Q: What is the target, and where does the binder sit?

A: The target is reticulocalbin-3. A 63-residue minibinder lays its two helices against a broad, mostly helical site that mixes acidic, aromatic and aliphatic side chains. All structures and binding outcomes here are computed predictions, not measurements.

Q: Here are the starting sequences.

Target: MKFTFVFLISFFIFKCESTPKDRVIKESDLSSENHNENDVHNKEYDHEAFLGKEDARRFEELTPEESKKRLGELYNKVDTDNDGFVTTEELKQWIKFTQNKYIWNDAKEQMKQNDLNKDDFVTFDEYKKGTYGFADEGNIAHYKDMIARDERRFKLADTDNDGRLSREQFASFLHPESDDNMKPLVVQETLEDIDKNKDGSISLDEYIGDLWPEEDRVAGNEPEWVKSEREQFTNYRDINKDGKMDKEEVAAWILPPDYDHITSEAQHLISEADTDDDGKLTKSEVVEKYDLFVGSQATDFGEALKYKHDEM

Binder: MDRRDFRNRLVYFLILLRRHLRRFIRLHRGRHHHESIREIFKKFMKKFGPYFRYFLFFYRFFQ

The two are predicted to dock like this:
Amino acid sequence: MKFTFVFLISFFIFKCESTPKDRVIKESDLSSENHNENDVHNKEYDHEAFLGKEDARRFEELTPEESKKRLGELYNKVDTDNDGFVTTEELKQWIKFTQNKYIWNDAKEQMKQNDLNKDDFVTFDEYKKGTYGFADEGNIAHYKDMIARDERRFKLADTDNDGRLSREQFASFLHPESDDNMKPLVVQETLEDIDKNKDGSISLDEYIGDLWPEEDRVAGNEPEWVKSEREQFTNYRDINKDGKMDKEEVAAWILPPDYDHITSEAQHLISEADTDDDGKLTKSEVVEKYDLFVGSQATDFGEALKYKHDEM
Amino acid sequence: MDRRDFRNRLVYFLILLRRHLRRFIRLHRGRHHHESIREIFKKFMKKFGPYFRYFLFFYRFFQ
Repeated sequence: MKFTFVFLISFFIFKCESTPKDRVIKESDLSSENHNENDVHNKEYDHEAFLGKEDARRFEELTPEESKKRLGELYNKVDTDNDGFVTTEELKQWIKFTQNKYIWNDAKEQMKQNDLNKDDFVTFDEYKKGTYGFADEGNIAHYKDMIARDERRFKLADTDNDGRLSREQFASFLHPESDDNMKPLVVQETLEDIDKNKDGSISLDEYIGDLWPEEDRVAGNEPEWVKSEREQFTNYRDINKDGKMDKEEVAAWILPPDYDHITSEAQHLISEADTDDDGKLTKSEVVEKYDLFVGSQATDFGEALKYKHDEM
Repeated sequence: MDRRDFRNRLVYFLILLRRHLRRFIRLHRGRHHHESIREIFKKFMKKFGPYFRYFLFFYRFFQ
């Protein structure tokens, strides 16, 4: 039973329905462990033991000096022409780099498992063997639907139609939601997951049934977040008012073209850190404002600085 | 940013996360028969932590 998914939906939807002033999430609200602000000088080790020792220790706080050093190393990677200035376009590429670092690292690790002949390409047969090879002939049938989706995704990621994926194509295969060329697949898979009667559209009942499945329901009144989702569907997602979302309406729902969050973040960072208003960031400006960058997408909210040096 | 856009992004994020979670559970149980659901979910959250960055980005701009 998937109680955690319903909890996540309820939590996020309630936060979205608050006024902007009411939607402040404090760091303590993101962690159930922060119910006591009185810092006890006793053993901090007790909380780590209750919460999982390795997780707590891996979230070690970087000193300002360590953060500045690692941020400066990241800056050097972004300043590709080594002219000592980062423009808005370079900053956009920096934000893209940080968002893609996880994807590239995952593709690198999966390539080790699937590139059996070590030619830096993966065929679908190699991928299938590496991913499903644990299943014997009696059990492989349980994965038929997943294998079929994997093969369709593989063919779309193989943009030069040579029957194999380079590392870049493999990254898009593993994470199609991160590649603009793969987004029609994401829309198609979303439609297939929700459209139970397979009529090519998502009805209101299918939409709600996907978000609030029968096994999660308790007899009695519908939760307020479900009532709110019915209103959202009727008023905004069903654009042509035919009682359903077709494929184009699904795409508009999940992949709206109107917001460029990378450009918005880059413009925000420049406006806050560019002390001489020349529209460019020097390394010293970025390092001096390290708090700003640690709190932004440019460092995946600080997580990109916590990796080992050779993995940055 | 419109509240509708934020809500749409939240629902999209959760649907994507669910798709990855379903796949992760099916493959992980096939490979490692005796792991508990809690153990599998902890590994999933560590591996797919970056997928929560869209929520943090939109949440930050609404504060």

Each step changes the binder and is compared with the baseline, the best design so far. Is the R53K variant predicted to be a stronger binder?

A: No, a weaker one, so the baseline stays. In helix 2, R53 only grazes the target's D300 and F301, and lysine grazes D300 and E303. The charge is preserved, but the binder shifts and its K46 loses a salt bridge to target D55. The cost may therefore arise away from the changed residue.

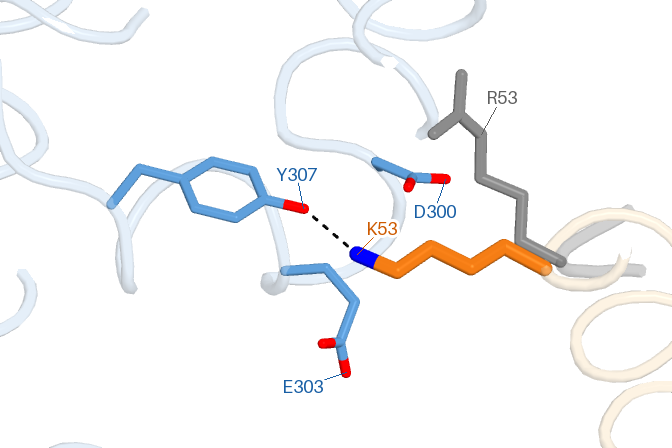
R53K near target D300, E303 and Y307, with the old binder laid onto the new pose, the old side chain gray, the new one orange and target residues blue. The close-ups each come from a single predicted structure, whose polar contacts are dashed; the text follows the consensus of the predictions, so the two can differ.

Q: What is the predicted binding consequence of D5N/Y12F?

A: Improvement. Both changes lie in helix 1 and are carried forward. D5 has no steady partner, whereas N5 rests against target Y259. Position 12 meets target V186 and I254 with either ring. Removing a negative charge may suit this acidic target, and removing a hydroxyl may suit those nonpolar neighbours, but neither change can be credited alone. The pose also moves, separating binder H20 from target E177 and binder Y54 from target H261.

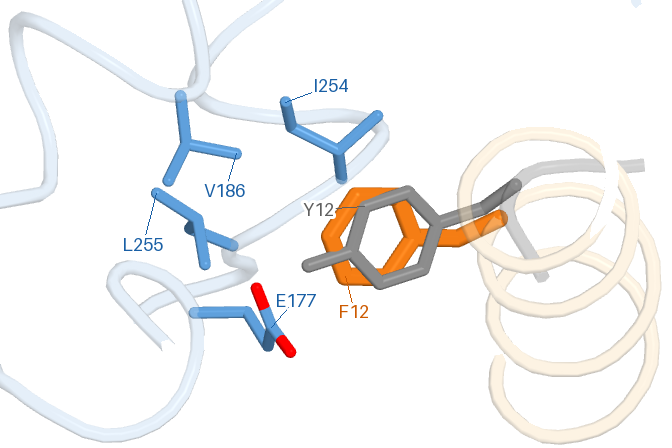
Y12F beside target E177, V186, I254 and L255.

Q: Is L27M/L56V a predicted improvement over the baseline?

A: No, it's a large step backward, and both are dropped. In helix 1, methionine meets the same target residues as L27: T131, Y132, F134, Y143 and M146. Position 56 in helix 2 has no lasting contact either way. As the binder shifts, its Y54 gains a hydrogen bond to target Q297, but its N5 leaves target Y259 and its R19 loses a salt bridge to target E189. Methionine's flexibility or valine's poorer helix formation could be responsible; this step cannot separate them.

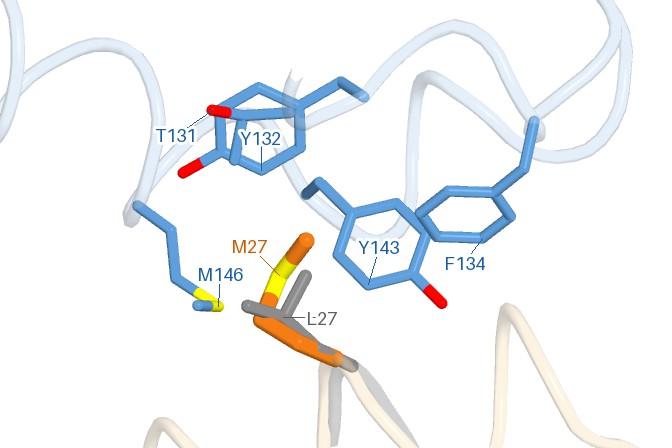
L27M among target T131, Y132, F134, Y143 and M146.

Q: Does R23N class as affinity-enhancing, affinity-reducing or neutral?

A: Affinity-reducing, by prediction, so R23 stays. From helix 1, this arginine hydrogen-bonds to the target's Y127 and Y132, lies against M146 and forms a salt bridge with D150. Asparagine keeps only M146, probably because it lacks the reach and the charge. Elsewhere, binder R22 gains a salt bridge to target D193, while binder R19 loses its bridge to target E189.

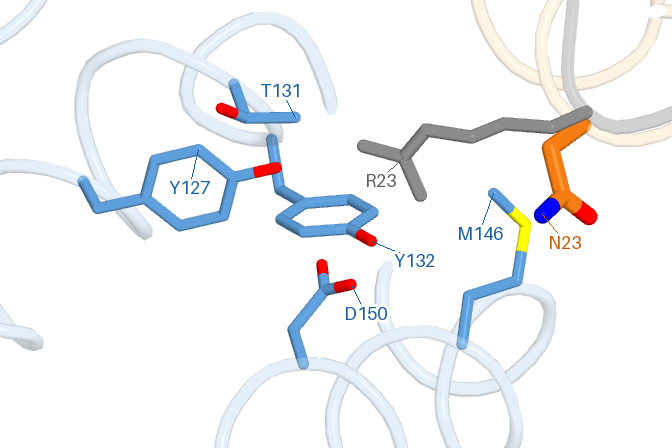
R23N with target Y127, T131, Y132, M146 and D150.

Q: If we introduce S36H, should we expect the binder to improve?

A: No, expect a steep decline; the baseline keeps serine. S36 sits in the loop between the binder's helices, with no steady hold on the target. The variant cannot be placed reliably, so contacts don't explain the result. Possibly the small serine supports a turn that histidine disturbs.

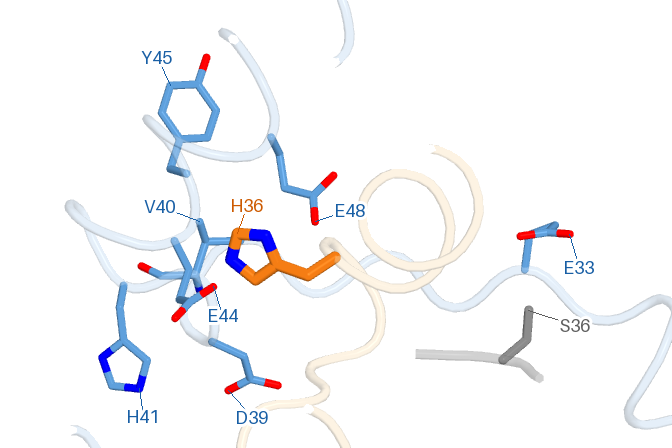
S36H laid onto the earlier design's pose, near target E33, D39, H41, E44 and Y45.

Q: What consequence does R9N have for binding?

A: Essentially none is predicted, and R9 stays. This helix 1 arginine hydrogen-bonds to the backbone of target I254, while asparagine, in a shifted pose, only brushes target Y259 and H261. That backbone bond appears dispensable.

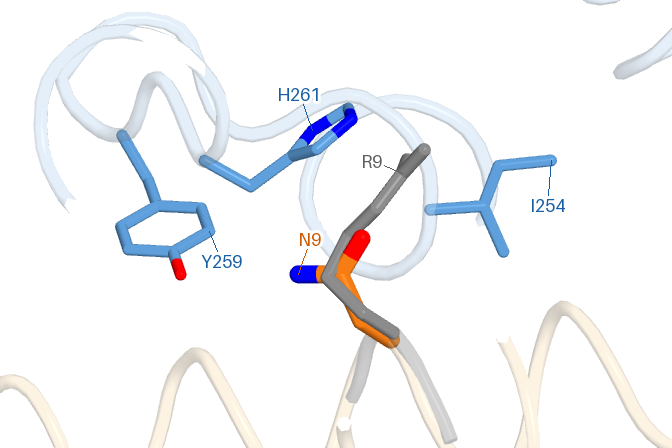
R9N near target I254, Y259 and H261.

Q: Is the K47R variant a stronger binder?

A: Yes, it is predicted to be stronger, and it becomes the baseline. In helix 2, K47 forms a salt bridge with target D106 and hydrogen-bonds through its backbone to target Y102. Arginine keeps both and, as the pose adjusts, also presses against target D106 and Q110. Its broad, flat guanidinium group plausibly adds contact surface while preserving the charge pair.

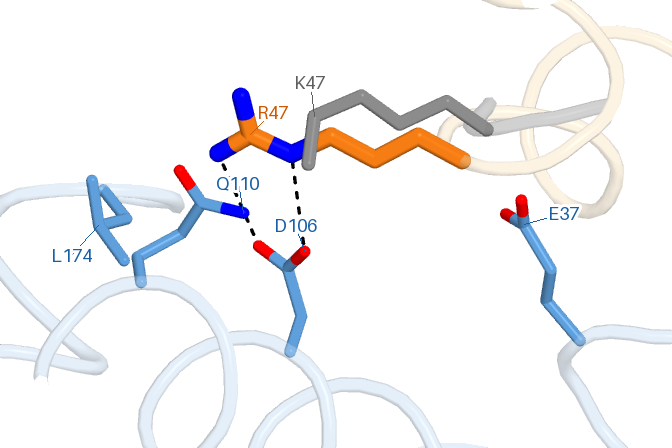
K47R with target E37, D106, Q110 and L174.

Q: What is the modelled effect of Y59K on binding?

A: None. Near the end of helix 2, tyrosine leans on target V6, and lysine on target I13 instead. The shifted binder also brings its K42 against target L51 and its P50 against target D300. This looks like an even exchange, and Y59 is retained.

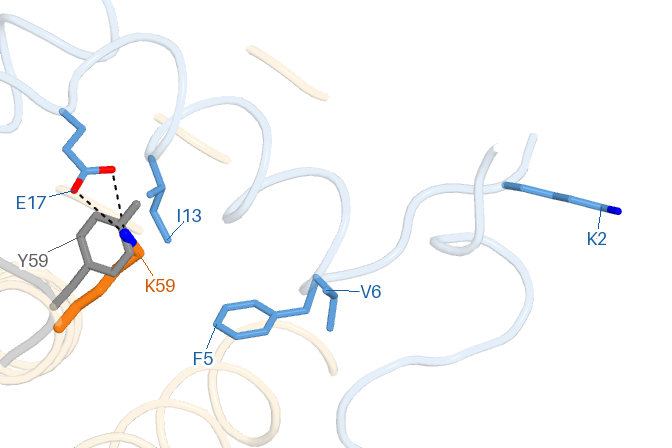
Y59K near target K2, F5, V6, I13 and E17.

Q: Is R31K an improvement over the baseline?

A: No, its predicted binding is on par, so it is left out. At the end of helix 1, R31 lies against target F134 and hydrogen-bonds to the backbone of target T131. Lysine keeps only the F134 contact, suggesting that the bond adds little.

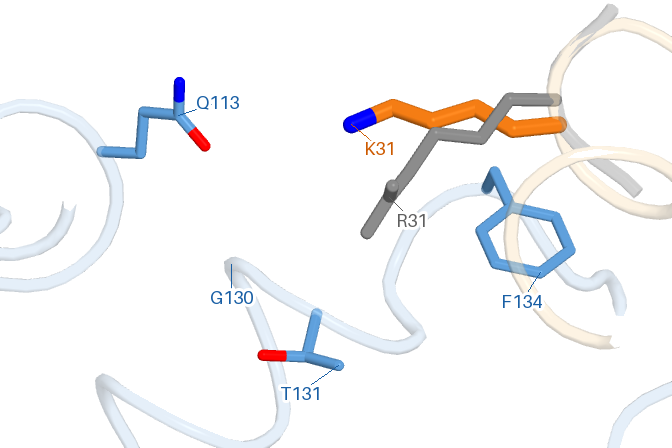
R31K beside target Q113, G130, T131 and F134.

Q: Is F58Y affinity-enhancing, affinity-reducing or neutral?

A: Affinity-enhancing in the prediction, and it joins the baseline. In helix 2, F58 only skims target Y259, whereas tyrosine, with its added hydroxyl, hydrogen-bonds to target Q297. The pose shifts too: binder I15 meets target T190, binder F52 meets target F12, and binder R9 releases the backbone of target I254. The gain could come from the new bond, the wider repacking or both.

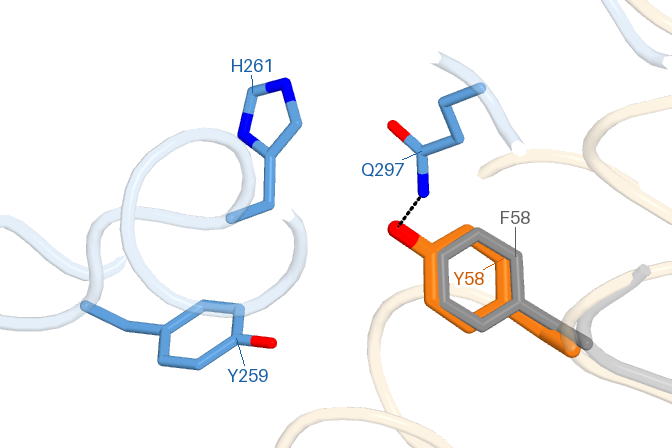
F58Y with target Y259, H261 and Q297.

Q: If we introduce F57Y, should we expect an improvement?

A: No, expect no meaningful change, so F57 remains. In helix 2, it rests on target F301. Tyrosine keeps that contact, reaches target Q297 and hydrogen-bonds to target E265. Polar groups give up water to pair with each other, which may cancel the benefit here.

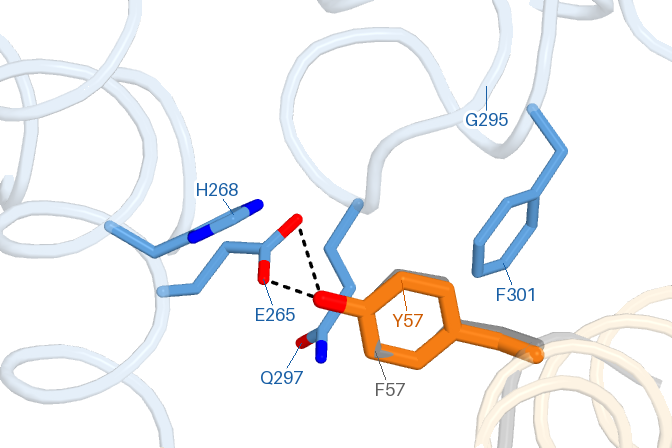
F57Y among target E265, H268, G295, Q297 and F301.

Q: What does R31K do to binding on the present baseline?

A: Predicted binding is again unchanged, and arginine stays. As before, lysine holds on to target F134 and loses the bond to the backbone of target T131. Either long, positive side chain seems adequate.

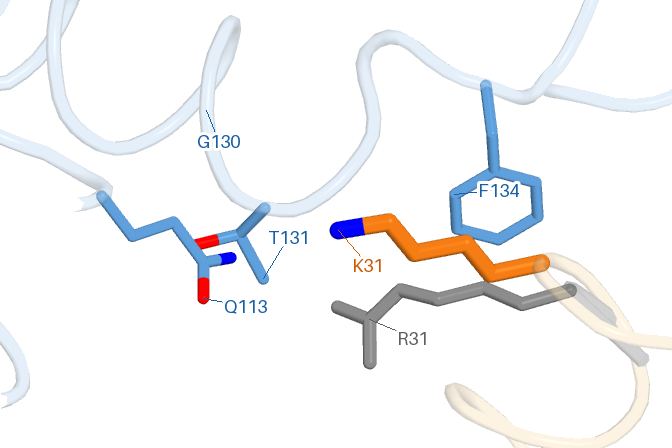
R31K with target Q113, G130, T131 and F134.

Q: Is the Y54L variant a stronger binder?

A: No, it is predicted to bind about as well, and isn't adopted. In helix 2, Y54 hydrogen-bonds to the target's Q99 and lies against Q99, Q297 and F301. Leucine keeps only Q297 and F301. Binder I15 also leaves target T190, and binder Y58 loses its bond to target Q297. That cautions against crediting this bond alone for the F58Y gain.

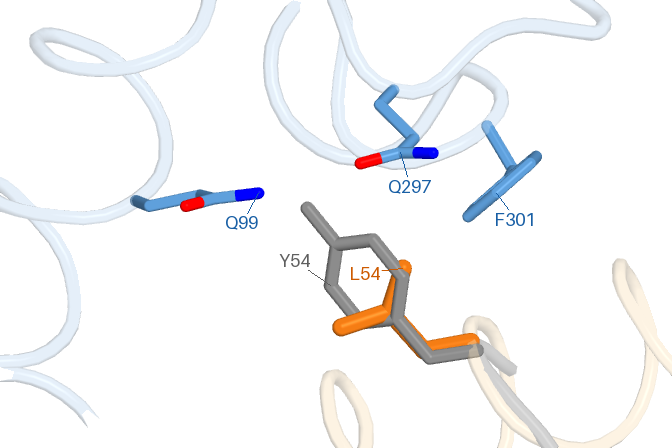
Y54L beside target Q99, Q297 and F301.

Q: What is the computed binding consequence of V11F?

A: None. In helix 1, V11 nestles against target L211 and W253, and phenylalanine extends to target E229 as well. The binder shifts, its R7 gaining a hydrogen bond to target S228 while its F12 leaves target V186. These effects may offset each other, and valine is kept.

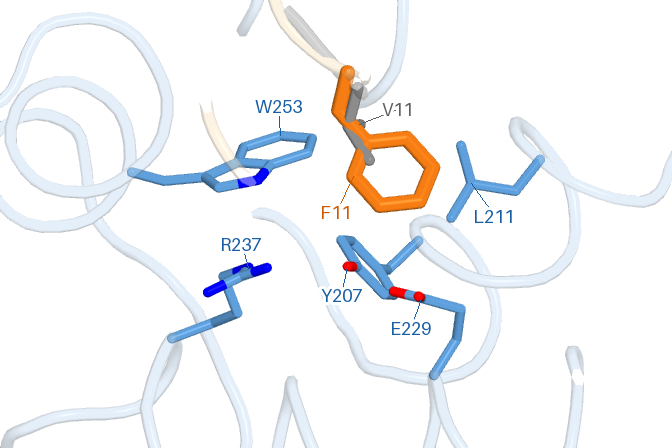
V11F among target Y207, L211, E229, R237 and W253.

Q: Does V11M improve on the baseline?

A: No, it's predicted to be on par, so valine stays. Methionine touches the same target residues, L211 and W253. Again binder R7 gains target S228 and binder F12 loses target V186. Position 11 seems to accept larger nonpolar side chains without rewarding them.

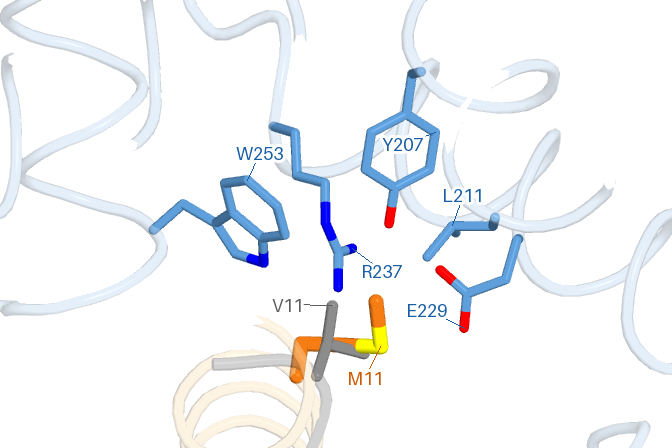
V11M among target Y207, L211, E229, R237 and W253.

Q: Which design is best overall?

A: The one carrying D5N/Y12F/K47R/F58Y. It is predicted to bind far better than the start, with a confidently modelled interface.

Its sequence: MDRRNFRNRLVFFLILLRRHLRRFIRLHRGRHHHESIREIFKKFMKRFGPYFRYFLFYYRFFQ

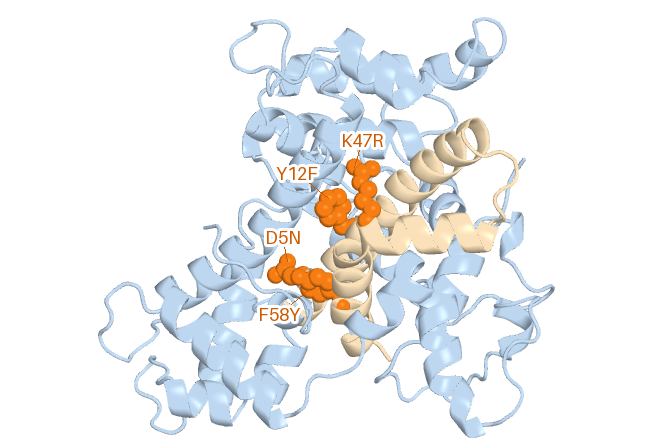
The final complex, with the target pale blue, the binder pale orange and the D5N/Y12F/K47R/F58Y side chains as orange spheres.

Q: What does this target want from a binder?

A: The predictions favor long, positive side chains facing its acidic residues. The clearest cases are arginine at binder position 23, by target D150, and at 47, by target D106. Binder R7, R18, R19 and R26 also form salt bridges, though no step tests them.

Between the charges, the favored design places nonpolar side chains: binder F12 against target V186 and I254, and binder L27 in the aromatic patch around target F134. It has neutral asparagine at 5, though the evidence for 5, 12 and 27 comes only from paired changes. Tyrosine is favored over phenylalanine at 58.

Binder positions 9, 11, 31, 54, 57 and 59 tolerate the changes tried without gaining, so extra bulk or another hydrogen bond is no guarantee. The predictions argue against a short, neutral side chain at 23, lysine at 53, histidine at loop position 36, and L27M/L56V together.